# Design review: a minibinder for a HicA family toxin

Target sequence: MNGREFVRRARGYAKRTSQAFSFDARRGKGSHGVLYLGDRRTVVQHGELKPGTLRNMLRQLEIPKEDF

Starting binder sequence: MKEEVFKKIEENIDNPSPEVEIYLNALEAAQSEEEEIKVIREMAEKIKSALESKEPKLSPEERRNGEIIYKILLEALQ

The two are predicted to dock like this:
Amino acid sequence: MNGREFVRRARGYAKRTSQAFSFDARRGKGSHGVLYLGDRRTVVQHGELKPGTLRNMLRQLEIPKEDF
Amino acid sequence: MKEEVFKKIEENIDNPSPEVEIYLNALEAAQSEEEEIKVIREMAEKIKSALESKEPKLSPEERRNGEIIYKILLEALQ
């Protein structure tokens, strides 16, 4: 799963759960962005997301794996 | 708007830079036409600045890709 697909799925989750959602491309020196879901946030790196990274991102956003 | 931008970039750019990828993520995240326009303007401004800057030096491929992407973004904003 790449970062763009993660953003797409997280946006869908935010819509289904009526939570605030945004993405800030300006965090860091253009090598990553920050995704905000409600009061939570996670870093989204460019490129392919490794399984461990993906699991940690879902945990930080409090998205149940089965709902993603 | 954003779907046409994605399509044109995919058709013309094989390996977008990490910075371009991050802005494409921001464009994907946009939830309204107003948000799409804001992201596209910011992306275009960043690319224009990079093309006009002495540092960092862009490779020939990075420069060519930047020019192509810049044109795509300006067309979307008209």

The target is a HicA family toxin from a type II toxin-antitoxin system in Pseudomonadota, and the binder has 78 residues. All structures and binding effects described here are computed predictions, not laboratory measurements.

The site combines a helix bearing the target's G3, V7 and three arginines (R4, R8, R11), a strand surface that includes F21, F23, H32 and V44, and loops around A25, S31 and H46. The binder lays its second helix across this surface, with its first helix near the arginines. Every change is made in the binder, and each round is compared with the running best, initially the starting design.

## Round 1: E19H

The binder's E19, in helix 2, only grazes the target's G30. Histidine here is superior by the score, so E19H enters the running best.

H19 brushes the target's S31 instead, while the binder's I22 loses contact with target F23 and H46. These contacts do not account for the gain.

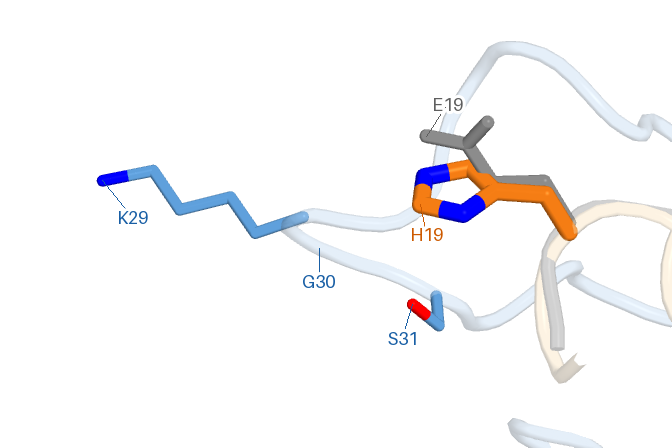
E19H beside the target's K29, G30 and S31, with the old side chain gray, the new one orange and target residues blue. Only one of the repeated predictions is pictured each time, with dashes for its possible hydrogen bonds; some don't hold up in repeat predictions, and the text doesn't count them.

## Round 2: F6A

In helix 1, the binder's F6 rests against the target's R4. Cutting it back to alanine is expected to hurt badly.

A6 hardly reaches R4, and contacts gained by the binder's I22 and E42 do not compensate. The ring probably gives the arginine a broad surface to lie on, which a methyl group cannot supply.

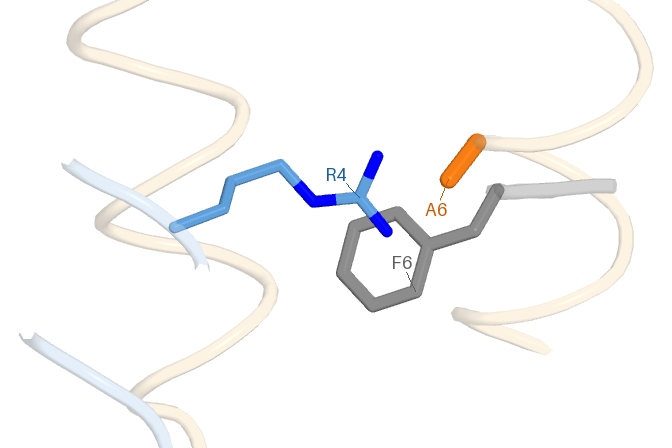
F6A with the target's R4.

## Round 3: Q31Y

The binder's Q31, in the loop after helix 2, hydrogen-bonds to the backbone of the target's F21. The tyrosine variant is inferior by the score.

Y31 makes only glancing contact with target R11 and F21. The likely cost is the lost hydrogen bond, for which a flexible amide seems better shaped than a rigid ring.

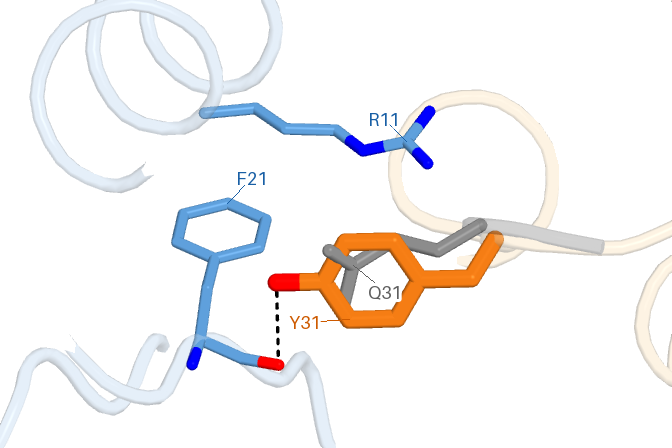
Q31Y with the target's R11 and F21.

## Round 4: K2R

The binder's K2, in helix 1, sits close to another positive charge, the target's R11. Arginine is expected to help, and K2R joins E19H in the running best.

R2 remains near R11, and the binder's I22 regains target H46. Arginine's flat end group spreads its charge and can stack with another arginine, which may ease the pairing, though the contacts do not establish this.

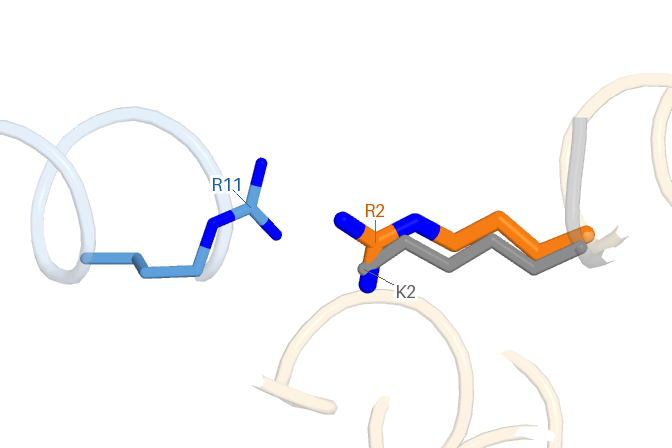
K2R with the target's R11.

## Round 5: N25Q

Midway along helix 2, the binder's N25 hydrogen-bonds to the backbone of target R4 and touches target V7 and F23. By the score, glutamine is far inferior.

The model cannot place this variant with confidence. One extra carbon may push the amide past its hydrogen-bond partner, stranding a polar group on a nonpolar surface.

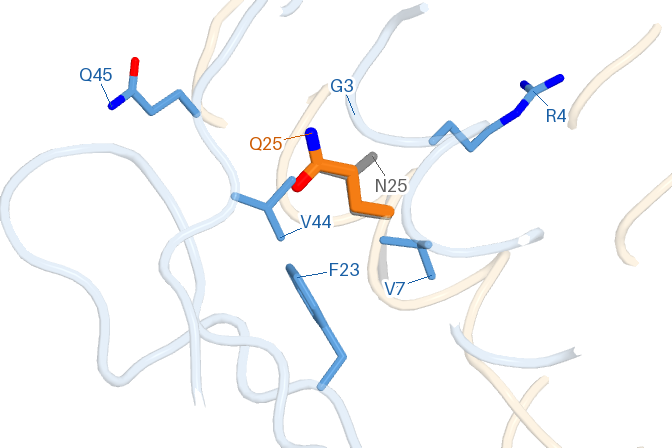
N25Q overlaid on the earlier design's pose, with target residues including R4, V7 and F23.

## Round 6: E10D and H19E

The binder's E10 forms a salt bridge with the target's R4, and its H19 lightly touches target S31. Shortening the first to aspartate and returning the second to glutamate is expected to hurt severely.

No reliable binding arrangement emerges. Aspartate might fall short of R4, and H19E undoes an earlier gain, but their separate shares are unknown.

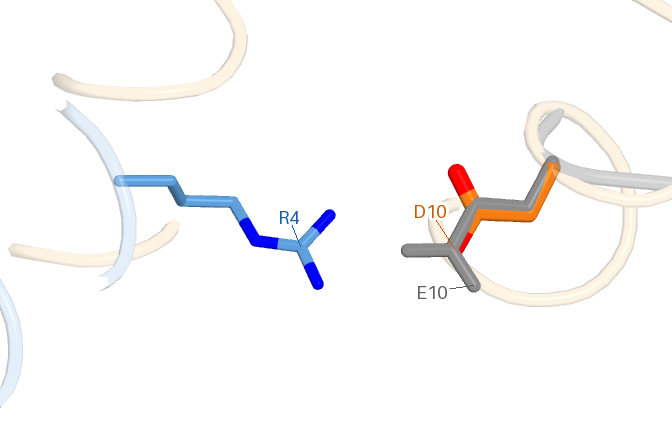
E10D overlaid on the earlier design's pose, with the target's R4.

## Round 7: Y23W

The binder's Y23 lies against A25 in a target loop. Tryptophan leaves the score about level, and the running best stands.

W23 reaches both A25 and R26 of the target. The binder's P18 and Q31 also add contacts, while its I22 loses target H46. A wider footprint alone brings no clear predicted benefit.

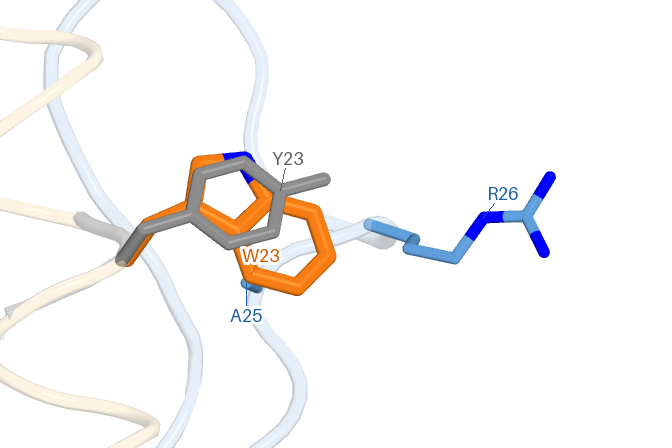
Y23W with the target's A25 and R26.

## Round 8: I22H and A29T

The binder's I22 nestles among target A25, S31, H32 and H46, and its A29 meets target F21 and F23. With histidine and threonine in their places, the design is far inferior by the score.

Its placement on the target is uncertain. Histidine may fit poorly among the loops, or branched threonine may crowd the two phenylalanines; this round cannot tell which.

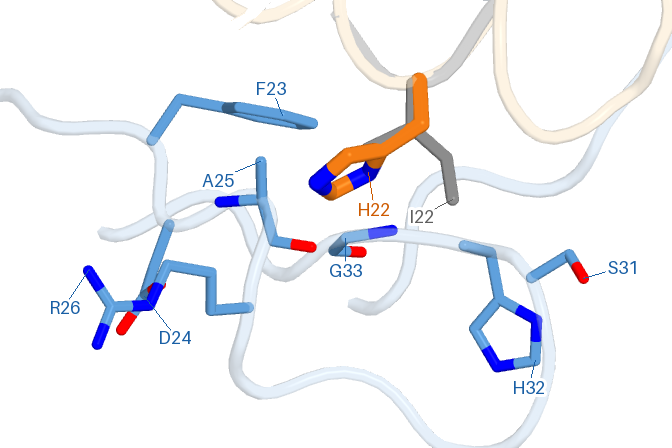
I22H overlaid on the earlier design's pose, with target residues including F23, A25, S31 and H32.

## Round 9: N25L

Leucine replaces the binder's N25, which bonds to the target's R4 backbone beside V7 and F23. This is expected neither to help nor to hurt appreciably, and it is not kept.

L25 covers target G3, R4, V7, F23 and V44. Asparagine's hydrogen bond is gone, as are those from the binder's E21 and Q31 to the target backbone, and the binder's P18 leaves target H46. Added nonpolar contact plausibly offsets these losses.

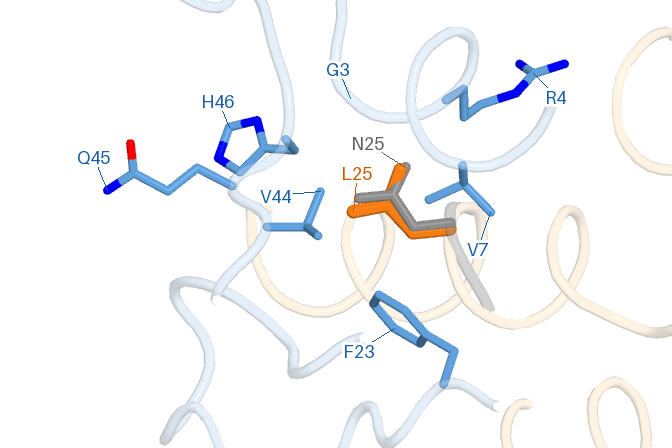
N25L with target residues including G3, R4, V7, F23 and V44.

## Round 10: R2W

The binder's R2, next to the target's R11, becomes tryptophan. The score marks this as much inferior.

W2 finds no consistent target contact, and the binder's I22 slips off target H46. Removing the like charge is evidently not enough, and R2 may contribute something a bulky ring cannot.

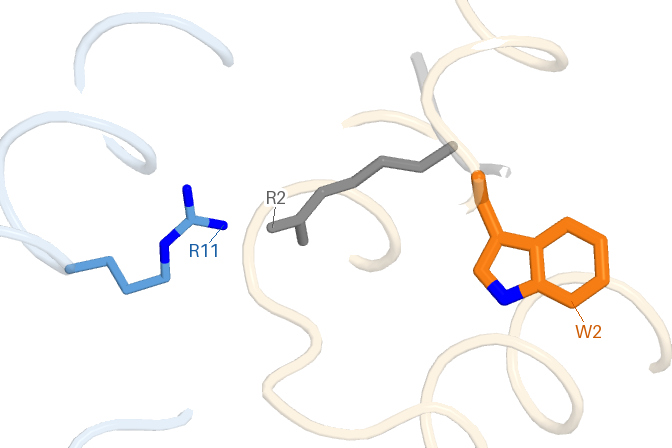
R2W with the target's R11.

## Round 11: F6L and A26S

The binder's F6 leans on target R4, and its A26 sits against target F23. Leucine and serine together are expected to hurt a great deal.

L6 still meets R4, but S26 only skims target F23 and A25. The binder's I22 and Y23 also lose target H46 and A25, respectively. Either the missing ring or a hydroxyl beside a nonpolar patch could be responsible.

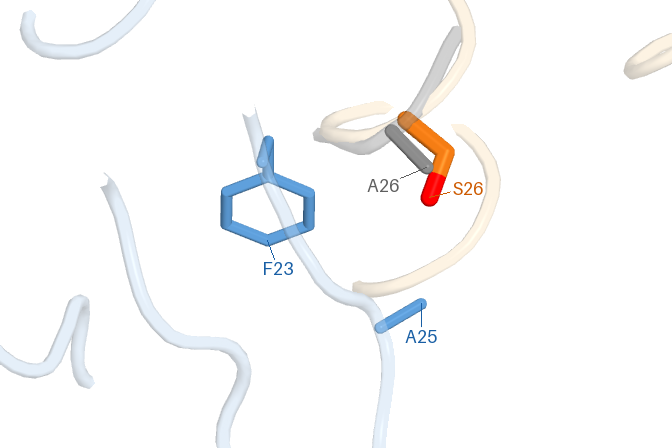
A26S with the target's F23 and A25.

## Round 12: R2E

Glutamate reverses the charge of the binder's R2, the neighbor of target R11. The result is markedly inferior by the score.

The prediction settles on no dependable pose. A salt bridge to R11 looks plausible on paper, so simple charge pairing does not explain this position. Effects within the binder, which has several glutamates nearby, might matter.

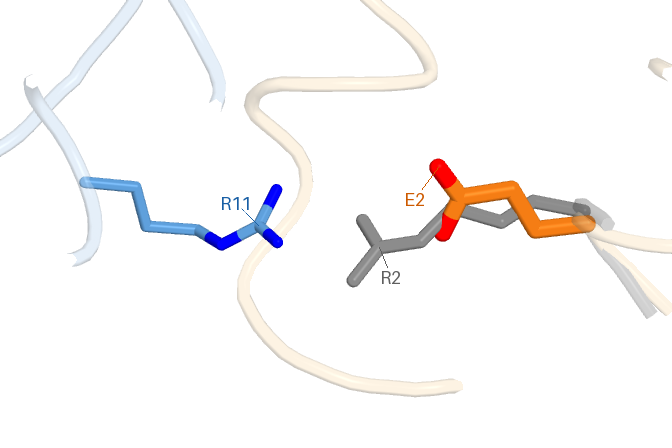
R2E overlaid on the earlier design's pose, with the target's R11.

## Round 13: F6I

Isoleucine takes the place of the binder's F6 against the target's R4. This change is expected to hurt substantially.

I6 keeps the R4 contact, while the binder's I22 loses target H46. Alongside the alanine and leucine variants, this suggests that nonpolar contact is insufficient and that the flat aromatic ring matters.

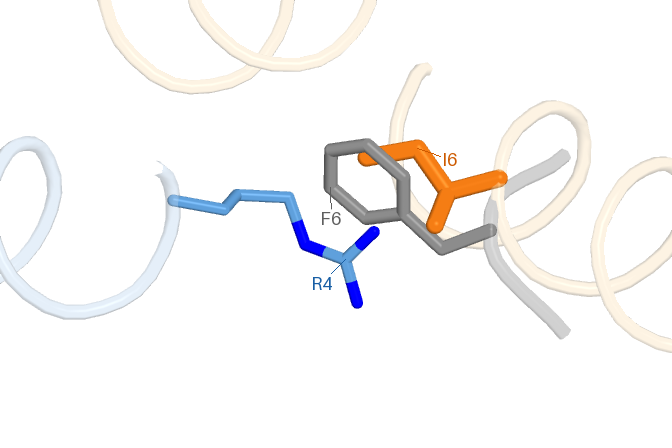
F6I with the target's R4.

## Round 14: P18T

At the start of helix 2, the binder's P18 touches the target's H46. Threonine proves far inferior by the score.

T18 contacts target S31 and H46, but the binder's I22 loses H46 and its Y23 loses target A25. Proline's rigid backbone may set the helix so that later residues meet the target.

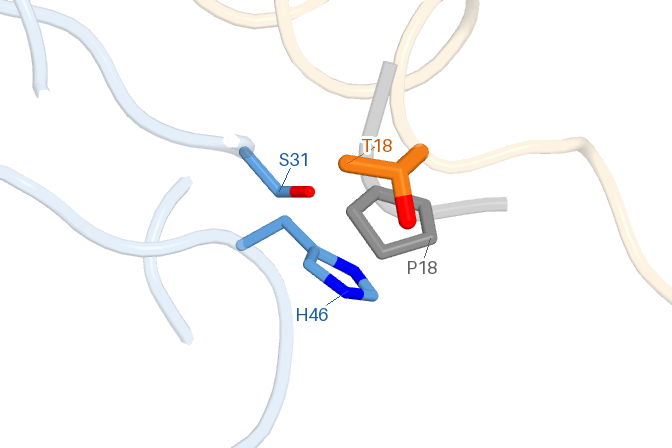
P18T with the target's S31 and H46.

## Round 15: Y23W and N25F

The binder's Y23 rests on target A25, while its N25 bonds to the target's R4 backbone and touches target V7 and F23. Tryptophan and phenylalanine together are expected to help, and both enter the running best.

W23 spans target A25 and R26, and F25 covers target G3, R4, V7, F23, V44 and H46. The binder's H19 gains contact and a backbone-to-backbone hydrogen bond with target G30, and its I22 regains target F23. Since Y23W alone was neutral, the gain probably comes from F25 filling this largely nonpolar patch, perhaps in concert with W23.

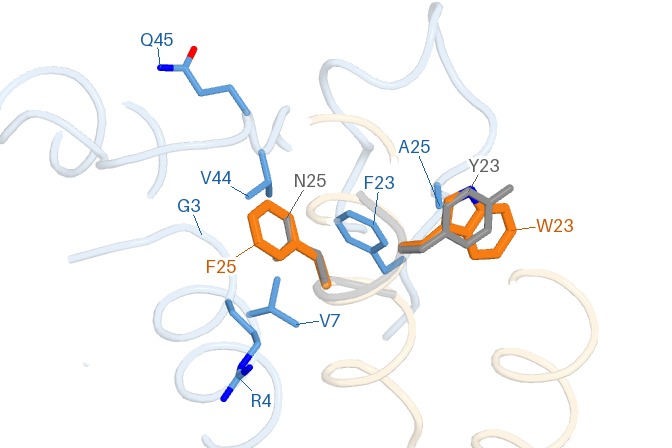
N25F and Y23W with target residues including R4, V7, F23, A25 and V44.

## Round 16: P18W

The binder's P18, against target H46, becomes tryptophan. By the score, this design is inferior.

W18 touches target G30, S31 and H46, but the binder's H19 loses its contact and hydrogen bond with G30. As with threonine, giving up proline seems to disturb neighboring residues despite the added surface.

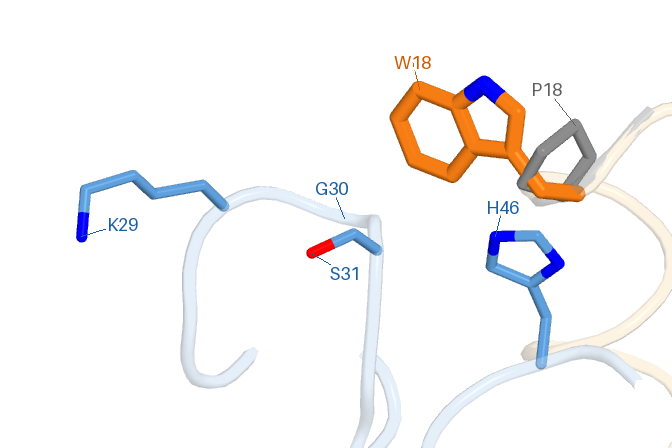
P18W with the target's K29, G30, S31 and H46.

## Round 17: I22T

The binder's I22 now contacts target F23, A25, S31, H32 and H46. Threonine is on a par by the score, so the running best keeps isoleucine.

T22 retains F23 and A25 and hydrogen-bonds to H46 and the S31 backbone. The binder's P18 trades its packing against H46 for a hydrogen bond, and its H19 lets go of target G30. The new polar bonds appear to balance what is lost.

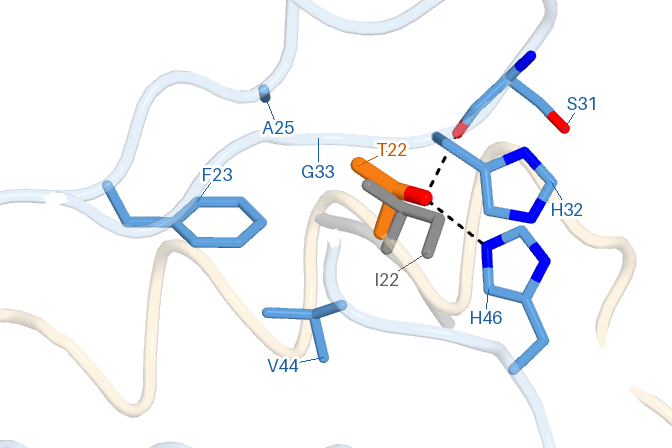
I22T with target residues including F23, A25, S31, H32 and H46.

## Round 18: R2Q

Glutamine puts a neutral amide in place of the binder's R2, beside target R11. It is expected to hurt.

Q2 has only a faint contact with R11. All three replacements for arginine remove the positive charge and fare worse, suggesting that the charge is useful, although the contacts do not show why.

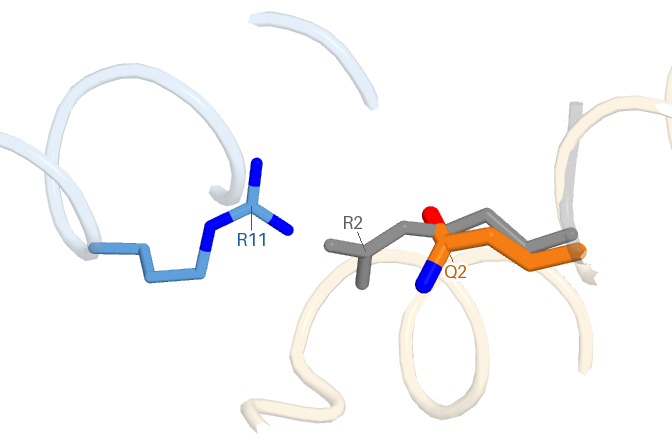
R2Q with the target's R11.

## Round 19: F25M and A29S

The binder's F25 stretches from target G3 and V7 to V44 and H46, and its A29 meets target F21 and F23. Methionine and serine together leave the score much the same and are not adopted.

M25 keeps all of phenylalanine's partners except H46, and S29 still meets both target rings. Hydrogen bonds from the binder's H19 to target G30 and its E21 to target H46 disappear. Similar coverage probably explains the tie, though opposing effects could cancel.

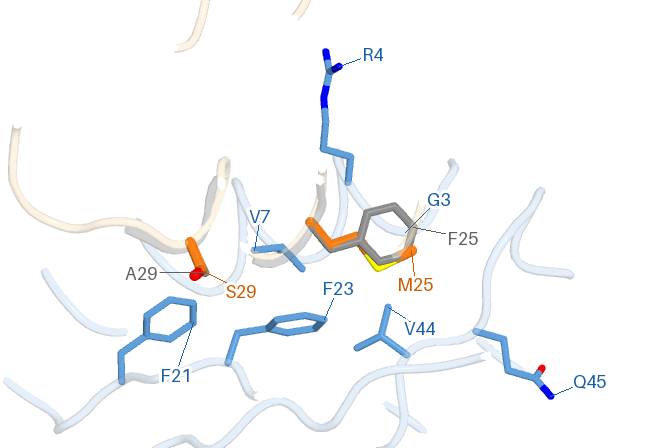
F25M and A29S with target residues including V7, F21, F23 and V44.

## The resulting design

Final binder sequence: MREEVFKKIEENIDNPSPHVEIWLFALEAAQSEEEEIKVIREMAEKIKSALESKEPKLSPEERRNGEIIYKILLEALQ

The best design overall comes from round 15 and carries K2R, E19H, Y23W and N25F. It is far superior to the start by the score, and its interface is predicted with confidence.

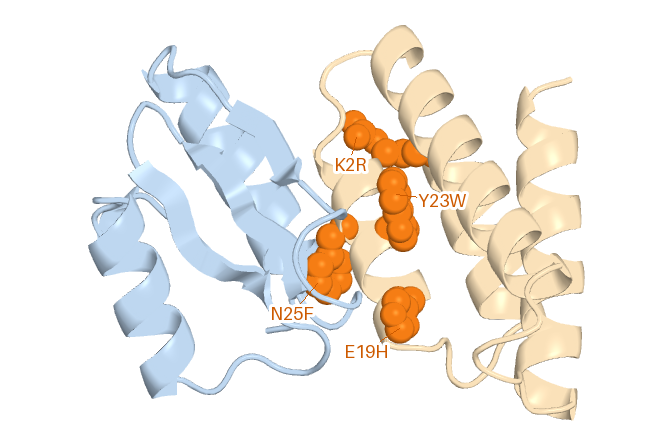
The whole final complex, with the target pale blue, the binder pale orange and side chains that differ from the start as orange spheres.

## What this target wants

The predictions favor a helix with a large nonpolar side chain at binder position 25, over the target's V7, F23 and V44. Phenylalanine, paired with W23, is the leading choice, and methionine is comparable alongside S29. Binder position 22 accepts isoleucine or a hydrogen-bonding threonine. Small residues at binder positions 26 and 29 face the target's phenylalanines, though neither is tested alone.

Around the target's arginines, the predictions favor the binder's aromatic F6, its R2 despite the like charge, and its Q31, which bonds to the target's F21 backbone. The binder's E28 forms salt bridges with target R4 and R11, and its E42 with target R26, but neither is varied. At the other end of helix 2, the preferred binder residues are P18 and H19, with the untested E21 bonding to target H46 and G47.

The predictions argue against aliphatic replacements for the binder's F6, loss of the positive charge at position 2, threonine or tryptophan at 18, glutamine at 25 and tyrosine at 31. The pairs E10D with H19E, I22H with A29T, and F6L with A26S are also best avoided. Extra contacts alone are a poor guide, since they can come at the expense of neighboring ones.